Designing a minibinder against a MarR family regulator

The target is a DNA-binding transcriptional regulator of the MarR family, from Bacillota.

Target sequence: MVNHNNAAPQENLSIMDSMVQLSFLVQGILNGVGAEYDVSIIQIRLFGILRDRELNMLQLAQYLGLDKSSITGLINRAERRGLVERSNSPHDRRVNYVKVTAEGRQIIQTVSSKIQHQIQAITDNLNEDERSQFIALASKMLLPSGRS

Starting binder: SLLKEMKDSLLQMARERGSEVAVKYIENFFAVVEKEADDDDDEEDLIREYEPEFQFLYLFLLYYAGRNR

Folding the sequences together gives this model.
């Protein structure tokens, strides 16, 4: 707060406009790369949720904001393509979980690499200091307190 | 079909706003969604599954399409 408050952003974009437009730009990259590999944006989100863990169907429905029948359809279609698999826990047969297959991980790796490359092209407009600042500011916004 | 009607409506909105970015996004999105419908899924179930993405697209087209290009 030490400056004269006359250093307002020059682009006339609000914080909301900036975040929404960046969101669409990122979603466009996800969607375009996904189309090359016949992977929908919902499936990309599913793989992100399952990246390093196994979840049951209720947890998946909650994370994706889908009802139980819709998540079942999504998982059935991904399983038919060999991208995910269902199984019961060997320690508790009542636990039914979903995980990404080895083949699914290969596709996710390829898709992720192409997405990262296209995001890199967007960030080429930023120098190293600006990239570090962006990461730091984004990290602060993602903290639970929201005040750092 | 419902998917085709939704696609055409969104494309018309994107073209009226002159946004080639939005047109390409819509085309890529529906290319995948239409393939999923061909996998024996009910079209109405798929539309419900993608409802948040449709709402996002309409919001973008109403307020923000064309600002990037």
């Amino acid at each position: 707060m030490v400056n004269h408050n006359n250093a307002a952003p020059q682009e006339n974009l609000s914080i909301m406009d900036s975040m929404v437009q960046l969101s669409f730009l990122v979603q466009g990259i996800l969607n375009g790369v996904g189309a090359e590999y016949d992977v929908s944006i919902i499936q990309i989100r599913l793989f992100g949720i399952l990246r390093d863990r196994e979840l049951n169907m209720l947890q998946l429905a909650q994370y994706l904001g889908l009802d139980k029948s819709s998540i079942t359809g999504l998982i059935n279609r991904a399983e038919r393509r060999g991208l995910v698999e269902r199984s019961n826990s060997p320690h508790d047969r009542r636990v039914n979980y979903v995980k990404v297959t080895a083949e699914g991980r290969q596709i996710i790796q390829t898709v992720s690499s192409k997405i990262q490359h296209q995001i890199q092209a967007i960030t080429d407009n930023l120098n190293e200091d600006e990239r570090s600042q962006f990461i730091a500011l984004a990290s602060k916004m993602l903290l639970p307190s929201g005040r750092s | 079909s419902l998917l085709k009607e939704m696609k055409d409506s969104l494309l018309q909105m994107a073209r009226e706003r002159g946004s080639e970015v939005a047109v390409k996004y819509i085309e890529n999105f529906f290319a995948v969604v239409e393939k999923e419908a061909d996998d024996d899924d009910d079209e109405e179930d798929l539309i419900r599954e993608y409802e948040p993405e449709f709402q996002f697209l309409y919001l973008f087209l109403l307020y923000y399409a064309g600002r990037n290009r």

All structures and binding changes here are computational predictions, not measurements.

Should we worry that the binder substitutions D41Q and E49D might spoil binding? No, predicted binding stays about the same. Position 41 lies in a loop and makes no lasting contact with either side chain. On helix 3, the shorter D49 keeps the salt bridge to the target's R77 and adds a hydrogen bond to its S70. The starting design remains the current lead.

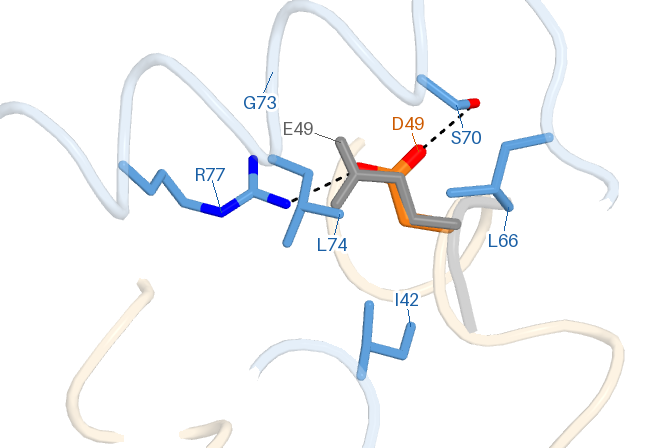
E49D near the target's I42, S70 and R77, with the old side chain gray, the new one orange and target residues blue. Only one of the repeated predictions is pictured each time, with dashes for its possible hydrogen bonds; a bond that most other predictions lack is treated as absent in the text.

What affinity change is expected for the mutant with D39A and L57M? None to speak of, so neither is kept. Position 39, on binder helix 2, only grazes the target's R80 before and after. On helix 3, M57 loses the leucine's contact with the target's F24, which suggests that this contact is dispensable.

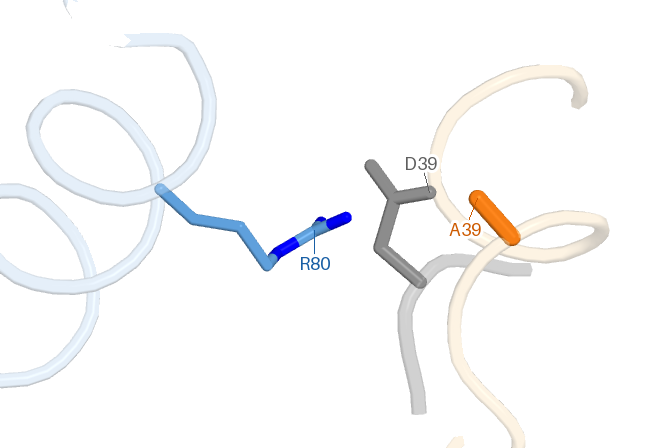
D39A beside the target's R80.

Are D39F and E53R likely to harm binding? Yes, the prediction is far worse, and both are dropped. The mutant cannot be placed reliably on the target. E53, on binder helix 3, rested against the target's I41 and I42 and formed a salt bridge with its R45. An arginine there would plausibly repel R45, though the bulky F39 may also contribute.

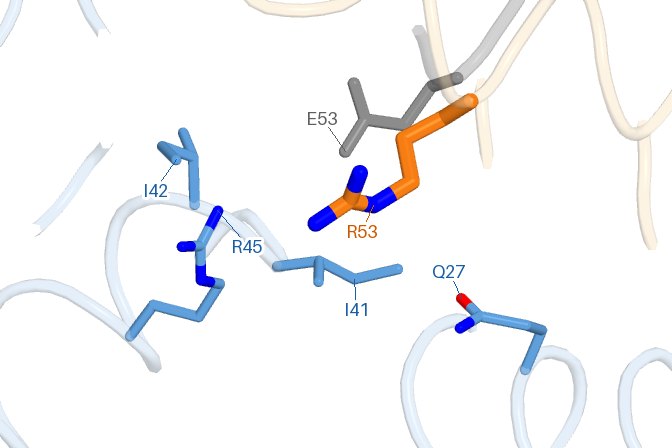
E53R with the target's I41, I42 and R45.

Is there cause for concern about N28D with Y50V? No, together they should enhance binding, and this mutant becomes the current lead. On binder helix 2, D28 touches the target's A35 just as the asparagine did. On helix 3, Y50 hydrogen-bonded to the target's S40 and lay against its I42, whereas valine only brushes I42. The binder's F29 and E49 now reach I42, so removing the ring may let the surfaces settle together, but neither substitution is tested alone.

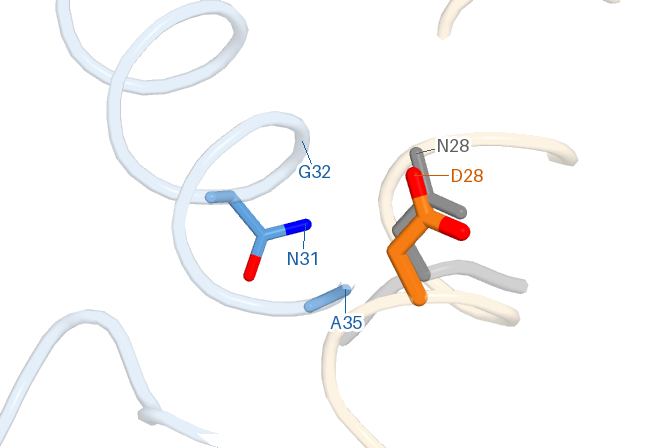
N28D near the target's N31, G32 and A35.

How is affinity expected to change with E49L? It decreases, and E49 stays. Leucine keeps the contacts with the target's I42 and L74 but cannot form the salt bridge to its R77. The binder's E36 also loses a hydrogen bond to the target's Q43. Despite its nonpolar neighbors, position 49 seems to need a negative charge.

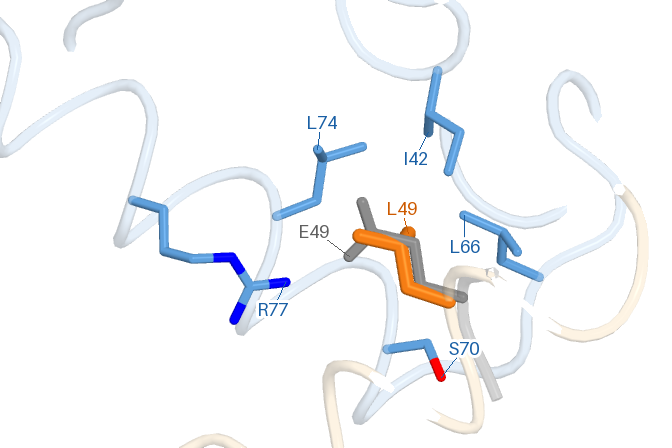
E49L among the target's I42, L74 and R77.

Would F56Y and F60Y be harmful to binding? No, they are predicted to be beneficial, and both join the current lead. These rings on binder helix 3 keep their contact with the target's F24, although position 56 lets go of the target's Q27 and position 60 of its V20. Y60 gains a hydrogen bond to the target's Q21. Adding a hydroxyl while preserving the ring may explain the gain, though Y56 could share the credit.

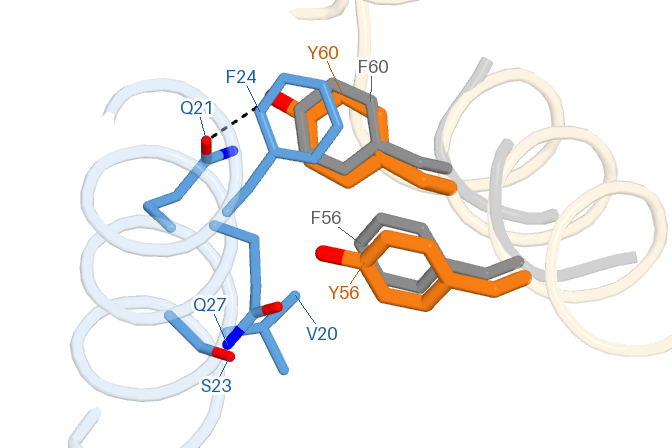
F56Y and F60Y with the target's V20, Q21, F24 and Q27.

Might D39Q and E49W wreck binding? Yes, it is predicted to worsen sharply, and the current lead stands. Q39 merely skims the target's R80, where the aspartate had no lasting partner. W49 lies against the target's L74 and R77 but gives up the salt bridge and the I42 contact. The binder's hydrogen bonds from E36 and Y60 also disappear. As with leucine, nonpolar bulk appears a poor substitute for the acid.

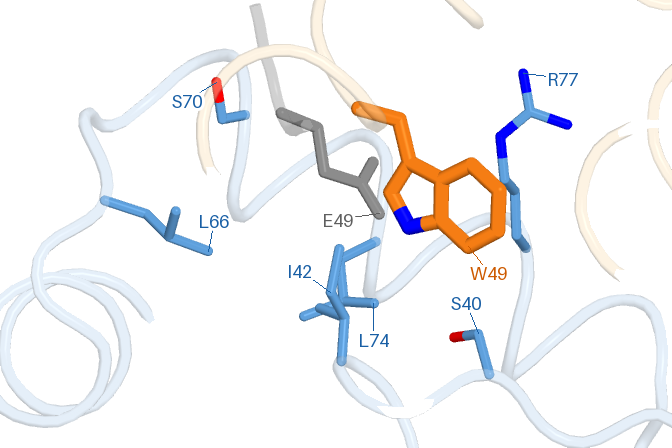
E49W near the target's I42, L74 and R77.

What is the expected effect of E49D with R67Q? A large decrease in affinity, so neither is adopted. D49 still pairs with the target's R77 but no longer reaches its I42 or L74, and the binder's E36 loses its own bridge to R77. Near the binder's C-terminus, Q67 loses the arginine's faint contact with the target's D17. E49D was tolerated in the starting background, so the cause could be R67Q, or a greater need for glutamate's reach in the current lead.

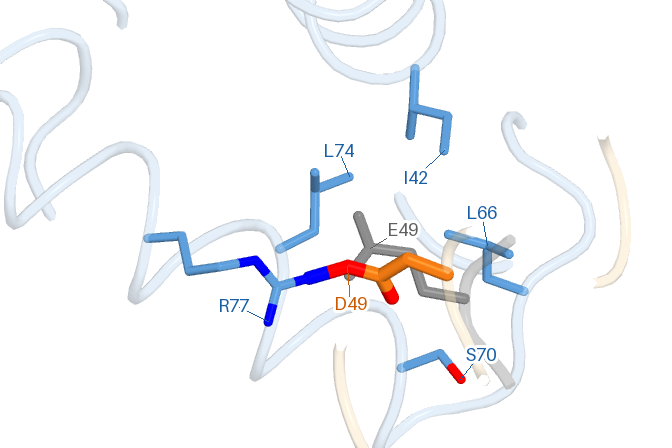
E49D with the target's I42, L74 and R77.

Are Y56L and R67K likely to be harmful? Yes, modelled binding is much poorer, and both are discarded. L56 touches the target's S23 and Q27 as well as F24, while K67 makes no lasting contact despite keeping the positive charge. Elsewhere, the binder's Y25 separates from the target's N31, and its F29 from I41. Leucine's wider contacts may come with a shift that loosens helix 2, though the loss of arginine could also matter.

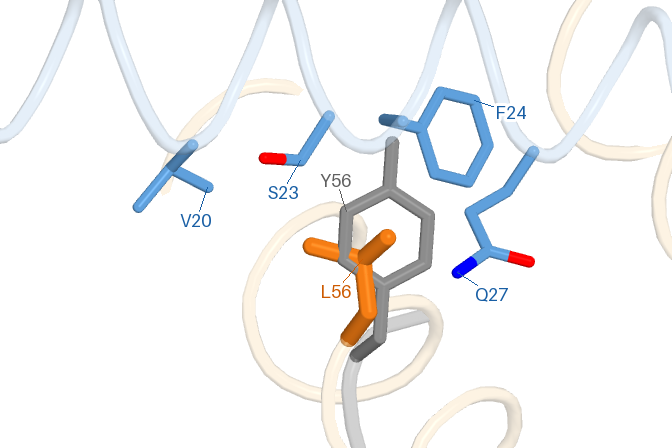
Y56L near the target's S23, F24 and Q27, with the old binder laid onto the new pose.

Should Y56I with Y60H worry us? Yes, binding is predicted to fall steeply, so the tyrosines stay. I56 loses hold of the target's F24. H60 still touches F24 but lacks the hydrogen bond to the target's Q21, perhaps because it is shorter. The binder's F29 also leaves the target's I41 and I42, suggesting that changes at these rings spread across the interface.

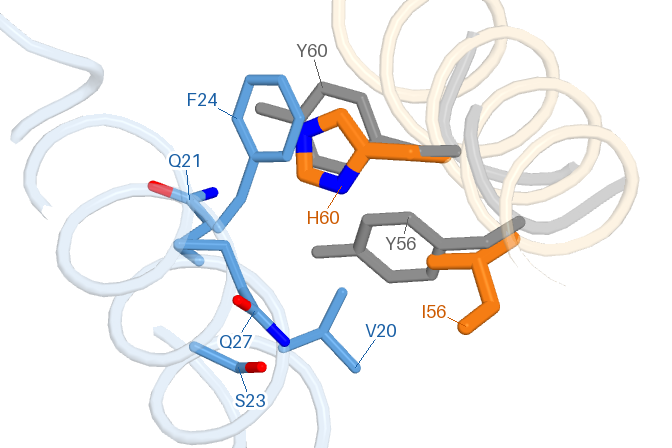
Y56I and Y60H around the target's Q21 and F24.

What change in affinity is expected from V50Y and Y60Q? A large drop, and the current lead is unchanged. No dependable bound arrangement emerges. Glutamine can form hydrogen bonds but has no ring to lay against the target's F24, and Y50 restores bulk beside the target's I42. The starting design docked with Y50, which casts some suspicion on Y60Q without isolating it.

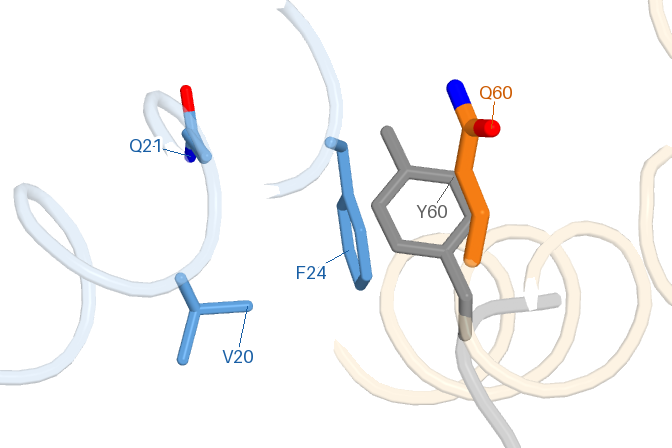
Y60Q with the target's V20, Q21 and F24.

Is the mutant with V50W and E53M likely to suffer? Yes, predicted binding is far weaker, and it is set aside. W50 spreads over the target's S40 and I42, and M53 trades the salt bridge with the target's R45 for contact with its I41. The binder's F29 loses both isoleucines, and its Y60 loses the bond to the target's Q21. Crowding by tryptophan, the missing charge, or both could be responsible.

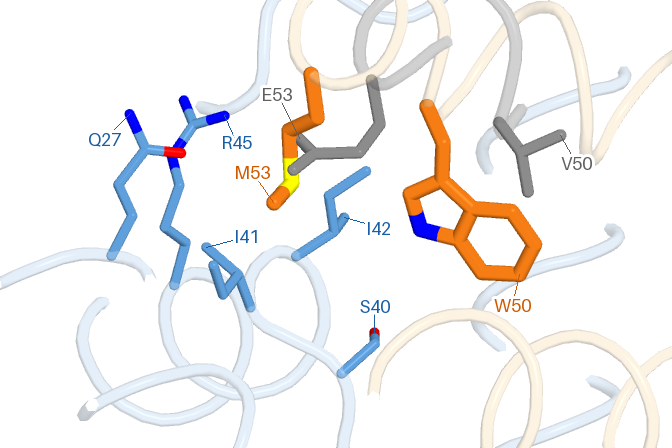
V50W and E53M near the target's S40, I41, I42 and R45.

Could Q12K and E36I ruin binding? Yes, the prediction is much worse, and neither is retained. The model finds no convincing placement for this mutant. Q12, on binder helix 1, had no lasting target contact, whereas E36, on helix 2, hydrogen-bonded to the target's Q43 and formed a salt bridge with its R77. Isoleucine can do neither, making it the likelier cause.

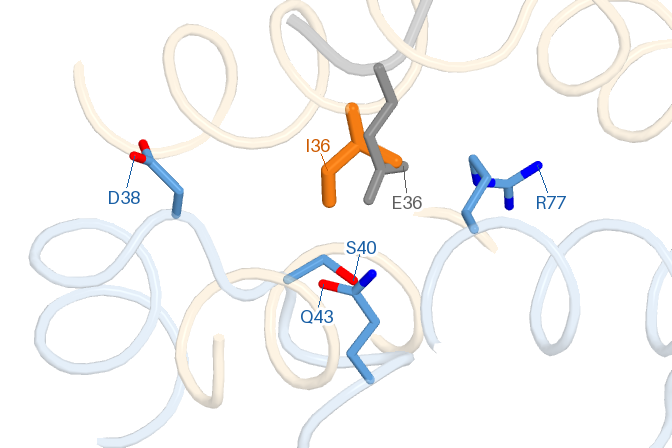
E36I near the target's Q43 and R77, with the mutant laid onto the earlier design's pose.

How should affinity respond to E36K and E49R? It is predicted to fall a long way, so both glutamates remain. Again the bound arrangement is uncertain. Each glutamate paired with the target's R77, and replacing them with positive side chains probably turns attraction into repulsion.

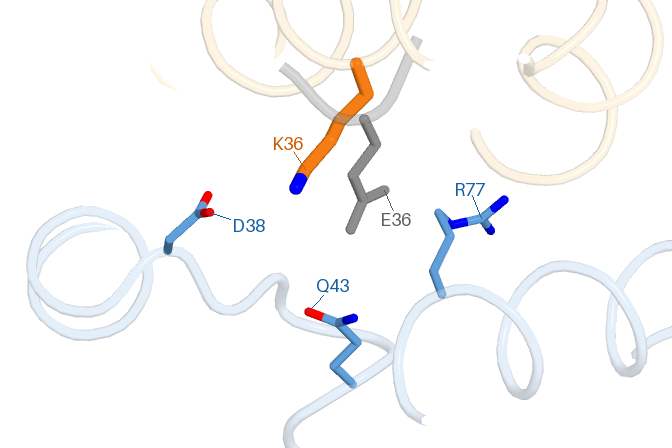
E36K with the target's D38, Q43 and R77.

Is L57I likely to hurt binding? No, it is predicted to be about neutral, and it is not carried forward. The leucine only just reached the target's F24, and isoleucine makes no lasting contact. New contacts from the binder's A22 to F24, and from its D45 to the target's S69 and S70, bring no clear benefit. As with methionine, position 57 seems tolerant.

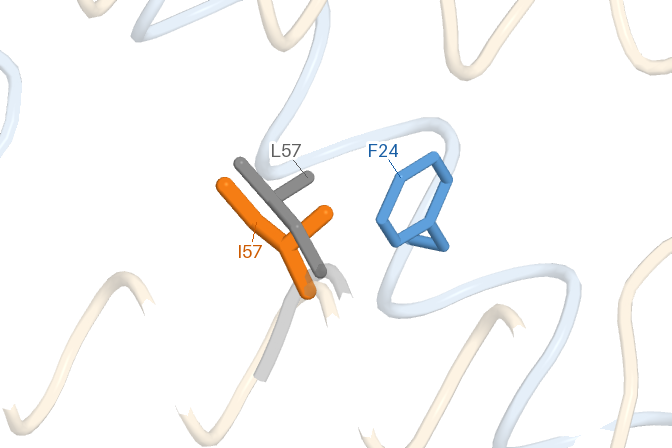
L57I beside the target's F24.

Should we fear for binding with D28L and E49L? Yes, it is expected to be far worse, and both are rejected. The mutant has no trustworthy docking position. E49L already did harm alone, probably by removing a bridge to the target's R77. Placing leucine at binder position 28, beside the target's A35, may add to the damage, but the contacts cannot show how.

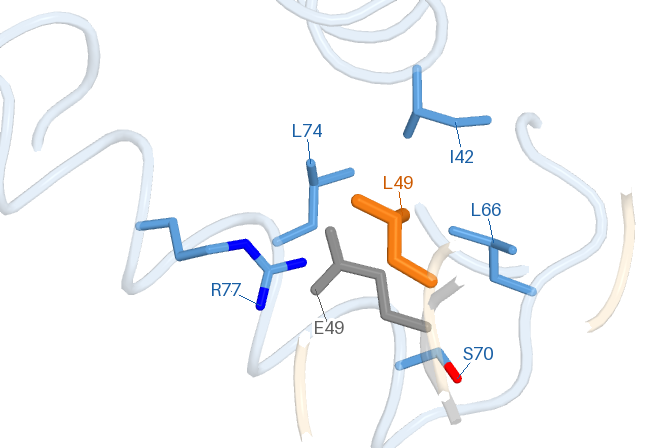
E49L near the target's I42, L74 and R77.

What is the expected affinity change for V21R? An increase, and this mutant becomes the current lead. On binder helix 2, valine touched the target's F24, while arginine lies against the target's L25, presumably using the nonpolar stretch of its long side chain. The binder's Y60 gains further contact with the target's Q21, and its Y64 gains a backbone hydrogen bond with that residue. No salt bridge appears for the arginine, so the benefit may come from a closer fit.

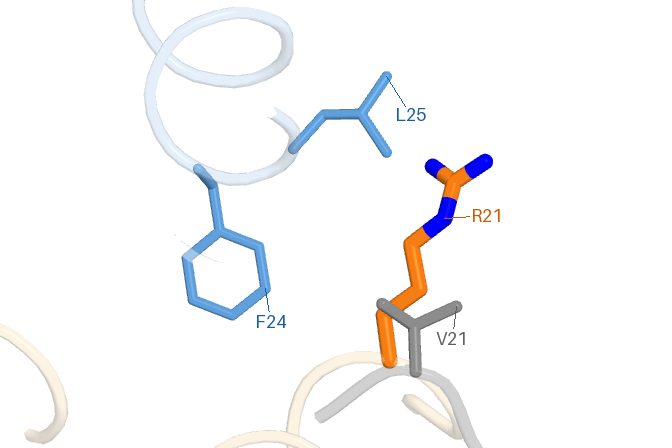
V21R with the target's F24 and L25.

That mutant is the best design overall. It carries V21R, N28D, Y50V, F56Y and F60Y, and is predicted to bind far better than the starting design.

Final binder: SLLKEMKDSLLQMARERGSERAVKYIEDFFAVVEKEADDDDDEEDLIREVEPEFQYLYLYLLYYAGRNR

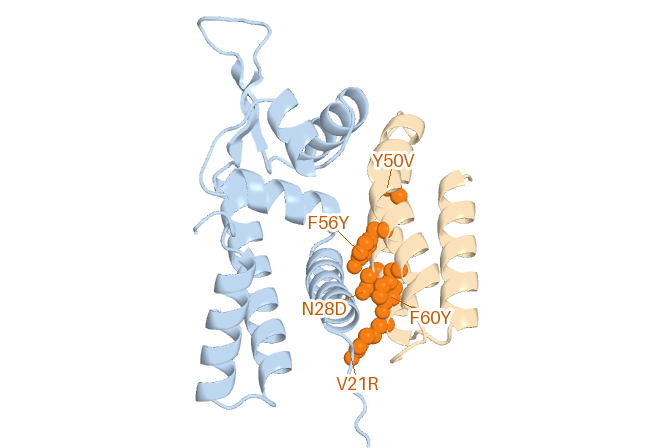
The whole final complex, with the target pale blue, the binder pale orange and side chains that differ from the start as orange spheres.

The predictions favor a binder that meets this target's arginines with acids. Glutamates at binder positions 36 and 49 pair with the target's R77, and one at 53 pairs with its R45. Every mutant that put a nonpolar or positive residue at these positions fares worse, although only E49L is tested alone.

Around the target's F24, the predictions favor aromatic rings, with tyrosines at binder positions 56 and 60, the latter also bonding to the target's Q21. Arginine suits binder position 21, against the target's L25, and seems worth keeping at 67, opposite its D17. The binder's Y25 and F29 are never varied, but they sit against the target's F24 to N31 stretch and its I41 and I42, respectively.

A small valine at binder position 50, introduced together with D28, is favored, while position 57 accepts the other aliphatic residues tried. The predictions argue against large rings at 50, against removing the tyrosines at 56 and 60, and against trading a salt bridge to the target's R77 or R45 for nonpolar contact.